# Edits to a minibinder against a Gemmatimonadota transporter-associated domain

Target, a transporter-associated domain-containing protein from Gemmatimonadota (possibly a single domain of it): MVGQIYDEYDRPSGDSRPTPPAGTAPVITGSTPIREVNVAFGLELDEQDYTTIGGFLFGALGRLPKPGDQVAVKGALFEIVEMEGRRVGAVRVVRRAATGSEA

Starting design, an 80-residue minibinder: SFFEEAVLRRIEELAKYSDAVNYHAARGLKMLREAKSVEELKRRFGELIRKYIEKFKEDREKILEIYRLIVLLAKRKFGQ

Modelled complex:
Amino acid sequence: MVGQIYDEYDRPSGDSRPTPPAGTAPVITGSTPIREVNVAFGLELDEQDYTTIGGFLFGALGRLPKPGDQVAVKGALFEIVEMEGRRVGAVRVVRRAATGSEA
Amino acid sequence: SFFEEAVLRRIEELAKYSDAVNYHAARGLKMLREAKSVEELKRRFGELIRKYIEKFKEDREKILEIYRLIVLLAKRKFGQ
């Protein structure tokens, strides 16, 4: 056991959250290509050369998305965080690959 | 081909306009890959237009242009 724990590693001066919220999932832009979403999150969403996660979510919902909407797929839950006009601006991606029985 | 590449580039540009236009571009190109004839594709596009025409009138003209461009690709695919 070494005593390196005394260092002040993460003492940023900003007023940001001191620790990440538990269960915070990554947020991506709605313009992110589906190919990149698949690679980054290990998913198998139907790919086209220029399909974005925003266009995918539009199709899955069958209407213009709004903040708080959720779309479940194999391996992930997508939550709309923010709209930019007629496009999704930000999407939270919650990986669902765990096999645990808890909610 | 050069013609097909130009059409696809135009579709890609239109697809950046909104999520609805992006969805229809992607869906339409998938339908082109699966289609067995130009007539089949046009019929399916007509059904999608009826479903969405009232919901997104600001996107309507771009979605129609996407479908027209994909029909051009279909005519090349099926020799028409």

The site comprised a helical patch of the target (G54, G55, F58, G59), loop residues including D46, Q48, Y50, T51, T52 and R86, and strand residues R87 and V88. The binder laid its second helix across this surface, with support from its first and fourth helices. All structures and binding outcomes described here were computed, and none was measured experimentally.

Each mutant carried one edit and was compared with the working design, the best one up to that point.

## N to Y at position 22

The calculation strongly disfavored N to Y at position 22. In the binder's second helix, N22 had hydrogen-bonded to the backbone of target Y50 and T52 and rested against T52 and G55. The mutant could not be placed with confidence. A phenol ring probably could not reproduce the bonds that a compact amide made so close to the target's main chain.

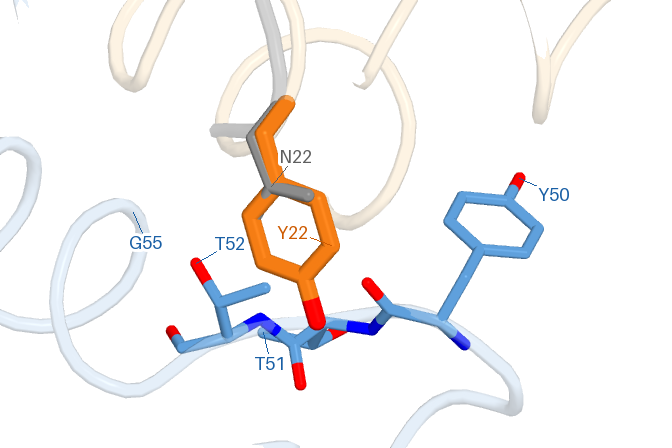
N to Y at position 22, overlaid on the earlier pose near target Y50, T51, T52 and G55, with the old side chain gray, the new one orange and target residues blue. These views use one predicted model apiece and draw its polar contacts as dashes; the text goes by what most predictions agree on, which may be fewer bonds.

## Y to M at position 23

Y to M at position 23 was also heavily disfavored. Binder Y23, in the same helix, had lain against target F58 and G59, and no reliable pose emerged without it. Glycine leaves a helix surface open to a flat ring, and flexible methionine, although hydrophobic, may have covered that surface poorly.

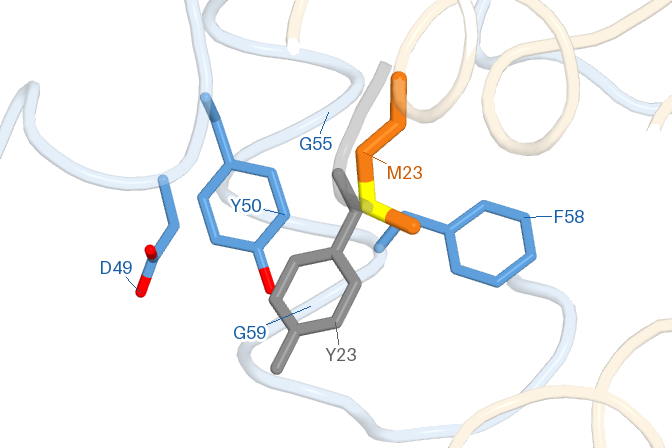
Y to M at position 23, with target G55, F58 and G59.

## F to T at position 56

The calculation was indifferent to F to T at position 56. This binder loop residue touched target F58 both as phenylalanine and as threonine, suggesting that the contact did not need a large aromatic group. The working design kept F56.

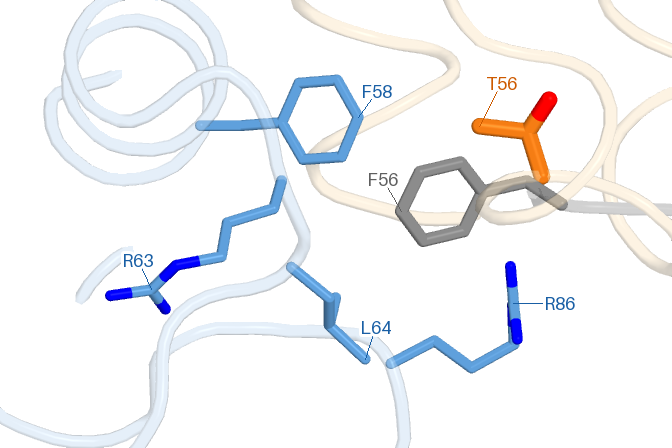
F to T at position 56, with target F58, R63, L64 and R86.

## A to K at position 26

A to K at position 26 was disfavored by a wide margin. Binder A26, in the second helix, had sat against target Q48, whereas the lysine mutant had no dependable pose. There may have been too little room beside this target loop for a long, charged side chain.

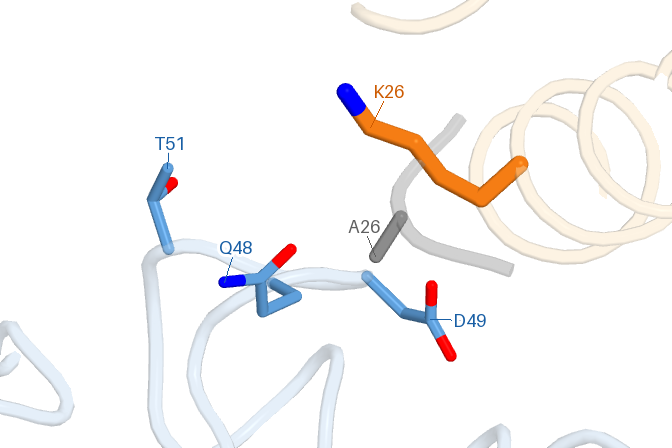
A to K at position 26, with target Q48, D49 and T51.

## Y to S at position 23

With Y to S at position 23, the design was strongly disfavored, and its position on the target became uncertain. Serine retained a hydroxyl but lacked the ring that had covered target F58 and G59. As with methionine, the loss of that broad surface was a plausible cause.

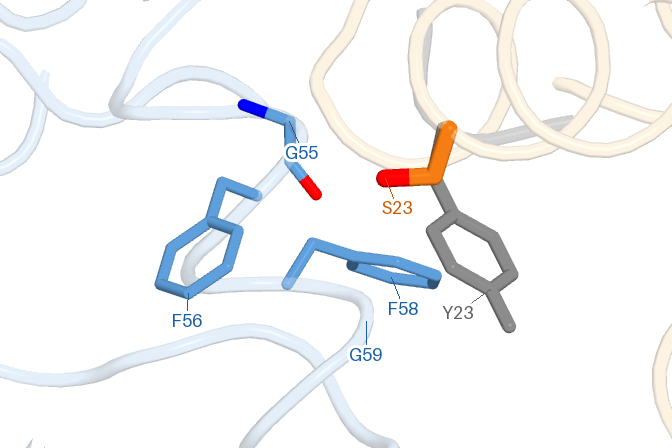
Y to S at position 23, overlaid on the earlier pose near target G55, F58 and G59.

## A to G at position 26

The calculation favored A to G at position 26. Where alanine had pressed against target Q48, glycine only grazed Q48, D49 and T51. Glycine usually costs helix stability, but removing the methyl group may have let the helix settle more comfortably against the target loop. The contacts alone did not establish the reason. G26 was carried into the working design.

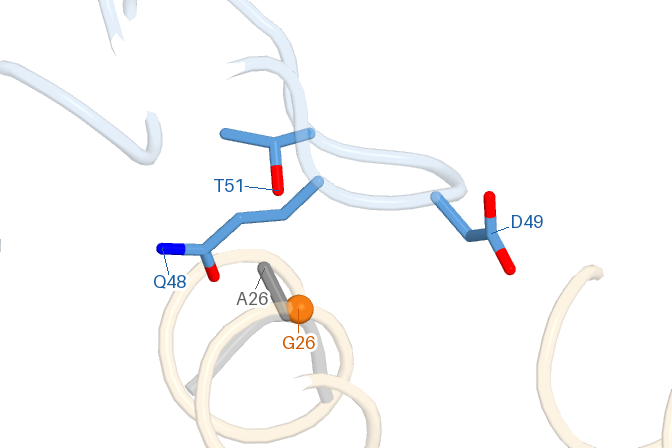
A to G at position 26, with target Q48, D49 and T51.

## N to L at position 22

N to L at position 22 was sharply disfavored, and the model found no convincing placement for it. Leucine is close to asparagine in size, but its side chain cannot hydrogen-bond to the backbone of target Y50 and T52. Filling the space was apparently not enough.

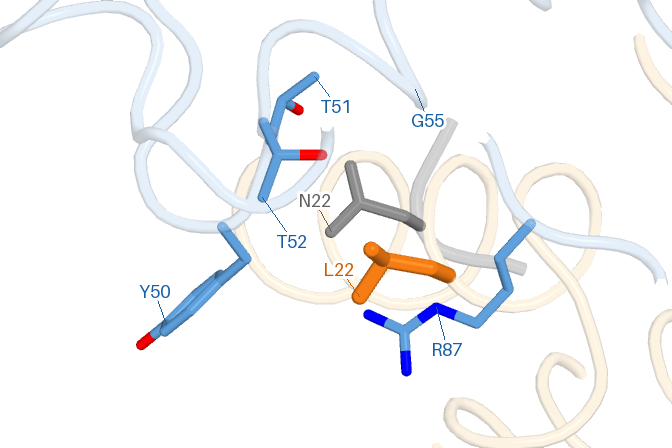
N to L at position 22, with target Y50, T52, G55 and R87.

## N to E at position 22

The calculation strongly disfavored N to E at position 22. Binder E22 contacted target Y50, T51 and T52, hydrogen-bonded to the backbone and side chain of T52, and formed a salt bridge with R87. However, asparagine's bond to the Y50 backbone and its contact with G55 were gone.

Elsewhere, binder D19 gained a salt bridge with target R87, a backbone hydrogen bond to R87 shifted from binder K16 to A15, and binder Y23 lost contact with target G55. The new charge pairs did not compensate, perhaps because a carboxylate is longer-reaching here and cannot donate a hydrogen bond as the amide can.

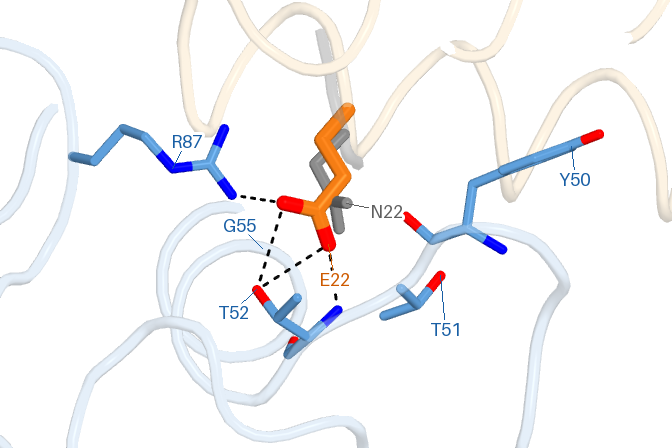
N to E at position 22, with target Y50, T51, T52 and R87.

## N to S at position 22

N to S at position 22 was heavily disfavored and left the pose unresolved. Serine can donate and accept hydrogen bonds, but it was probably too short to link the backbone of target Y50 and T52 as asparagine had.

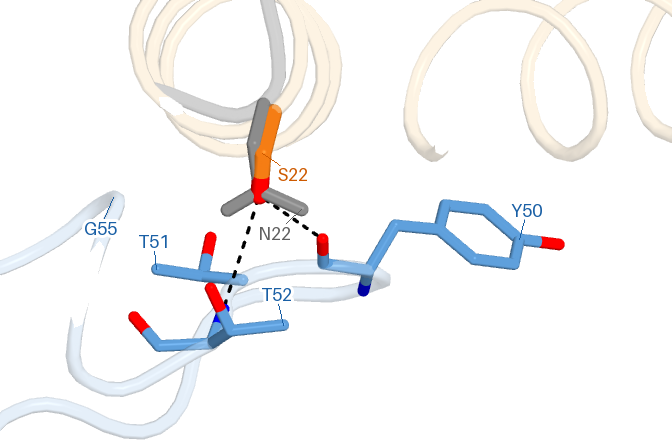
N to S at position 22, with target Y50, T51, T52 and G55.

## Y to Q at position 23

For Y to Q at position 23, the calculation was strongly unfavorable. Glutamine touched the same target residues as tyrosine had in the working design, G55, F58 and G59, but binder F56 lost its contacts with target F58 and R63. The ring may have provided both a better nonpolar cover and support for neighboring contacts.

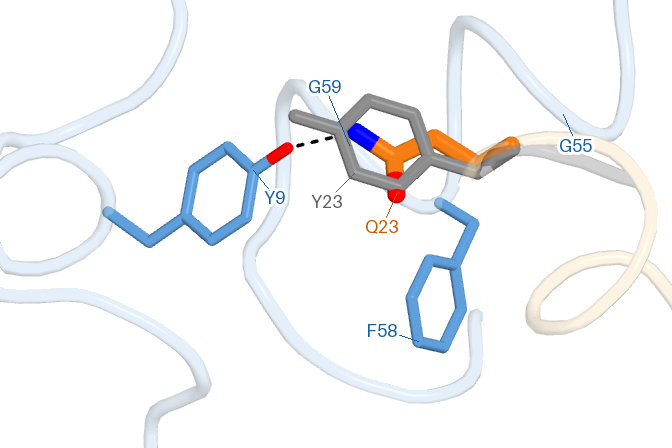
Y to Q at position 23, with the old binder overlaid on the new pose near target G55, F58 and G59.

## D to N at position 19

D to N at position 19 was disfavored by a large margin. Near the start of the second helix, binder D19 had contacted target G54, F58 and R87, hydrogen-bonded to the V88 backbone, and made a backbone-to-backbone bond with R86. Asparagine preserved all of these and added packing against V88, while binder N22 gained a hydrogen bond to target T52.

The contacts therefore did not explain the outcome. One possibility was that the negative charge mattered beside target R86 and R87, even without a direct salt bridge.

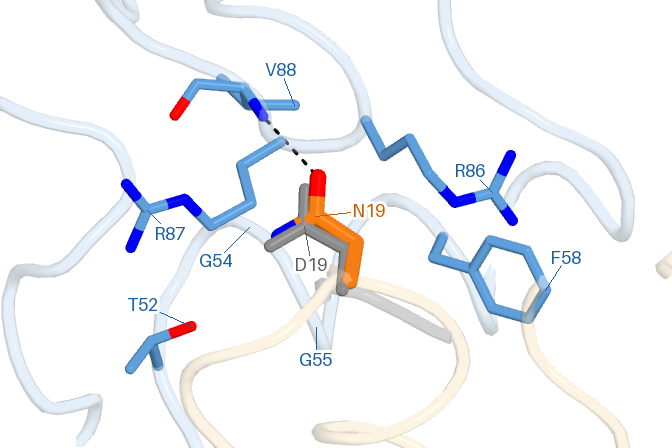
D to N at position 19, with target G54, F58, R86, R87 and V88.

## N to A at position 22

The calculation strongly disfavored N to A at position 22 and gave no trustworthy pose. Alanine suits a helix and was unlikely to clash, but it has no polar group to offer the backbone of target Y50 and T52. With the other substitutions here, this suggested a need for both the reach and the bonding pattern of asparagine.

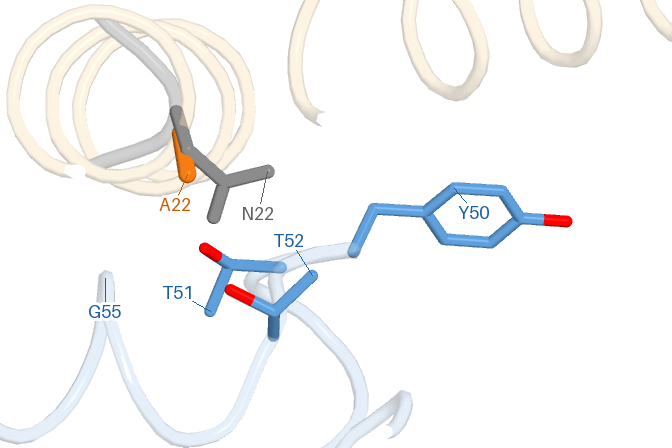
N to A at position 22, with target Y50, T51, T52 and G55.

## G to H at position 26

G to H at position 26 was sharply disfavored. Glycine had lightly brushed target Q48, D49 and T51, and the histidine mutant could not be positioned reliably. This agreed with the lysine and alanine results in suggesting that the target loop left little space for a side chain.

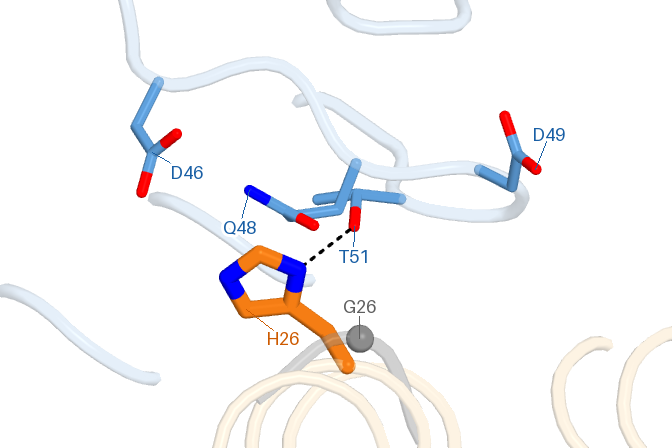
G to H at position 26, with target D46, Q48, D49 and T51.

## L to H at position 29

L to H at position 29 was favored by the calculation. About a helical turn beyond G26, binder L29 had made a nonpolar contact with target Y50. Histidine instead hydrogen-bonded to Y50 and lay against Q48. A polar ring probably suited this loop because it could both pack and form a directional bond. H29 joined G26 in the working design.

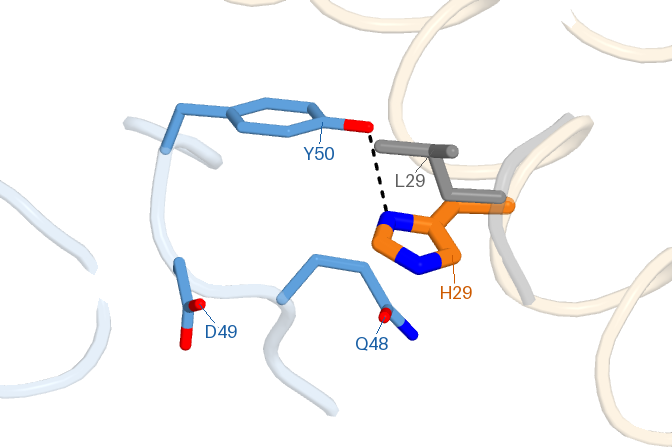
L to H at position 29, with target Q48, D49 and Y50.

## Y to Q at position 23, alongside H29

Repeated on the updated working design, Y to Q at position 23 was again strongly disfavored. Of tyrosine's contacts with target G55, F58 and G59, glutamine kept only G59. Binder Y17 also lost its hydrogen bond to target R86, and binder E58 lost its salt bridge to the same arginine. The losses differed between the two glutamine mutants, but both suggested that Y23 helped seat the wider interface.

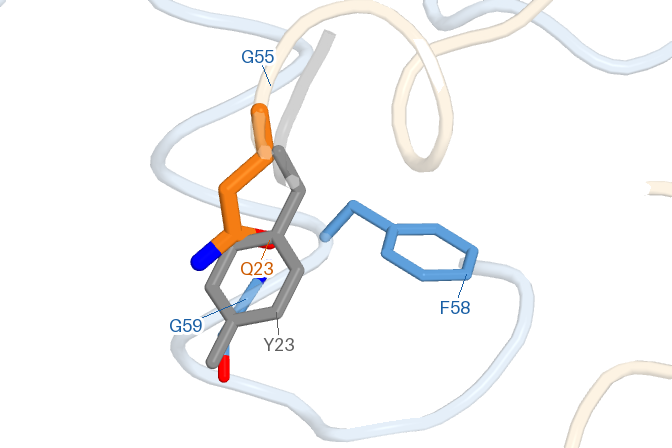
Y to Q at position 23, with target G55, F58 and G59.

## D to W at position 19

The calculation heavily disfavored D to W at position 19. Tryptophan kept contact with target G54 and R87, reached G30, P65 and M83, and made a backbone-to-backbone bond with R86. It lost aspartate's contact with F58 and its hydrogen bond to the V88 backbone. Like asparagine, it also removed the charge near the target's arginines, and the added nonpolar surface apparently could not make up for these losses.

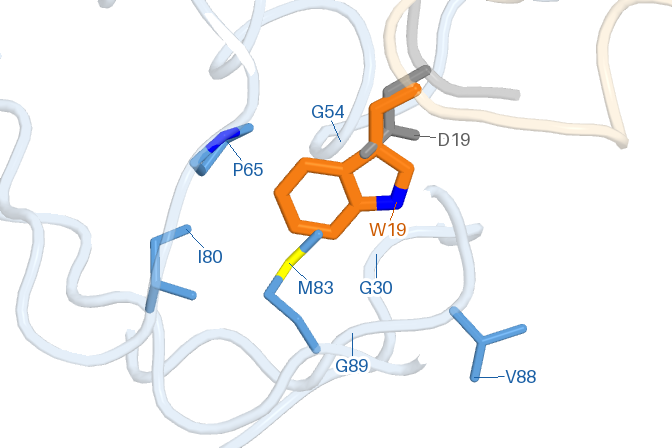
D to W at position 19, with target G30, G54, P65, M83 and V88.

## The final design and what the target wants

The best design combined A to G at position 26 with L to H at position 29: SFFEEAVLRRIEELAKYSDAVNYHAGRGHKMLREAKSVEELKRRFGELIRKYIEKFKEDREKILEIYRLIVLLAKRKFGQ

The calculation strongly favored it over the starting design, and its interface was predicted with confidence.

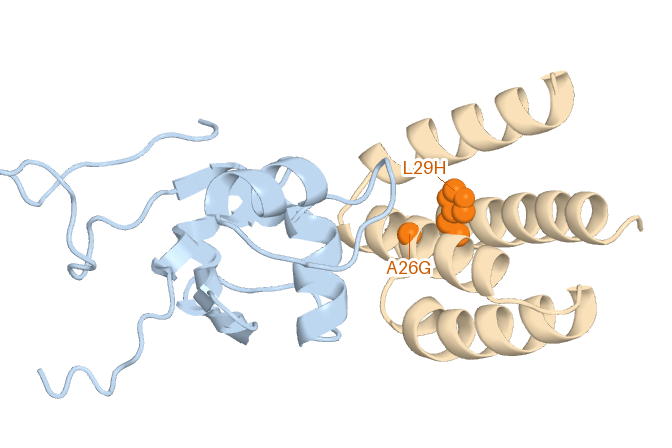
The whole final complex, with the target pale blue, the binder pale orange and the side chains that differ from the start as orange spheres.

The predictions favored an interface centered on binder positions 19, 22 and 23. Position 19 preferred a small acidic side chain, aspartate, bonded to the target V88 backbone near R86 and R87. Position 22 preferred the short amide of asparagine, bonded to the backbone of target Y50 and T52. Position 23 preferred the flat aromatic ring of tyrosine over target G55, F58 and G59. Along the target's Q48 to T51 loop, the calculation favored glycine at binder position 26 and, at position 29, a histidine able to hydrogen-bond to Y50.

Binder position 56 tolerated a smaller residue. Other modelled contacts were not tested by editing, including binder I11, E12, A15 and A25 with target Y50, binder Y52 with target F58, and binder Y17, E58 and D59 with target R86.

The predictions argued against bulk at position 26, a neutral or bulky residue at 19, a nonaromatic residue at 23, and every replacement tried at 22. Extra contacts did not improve predicted binding when they came at the expense of these features.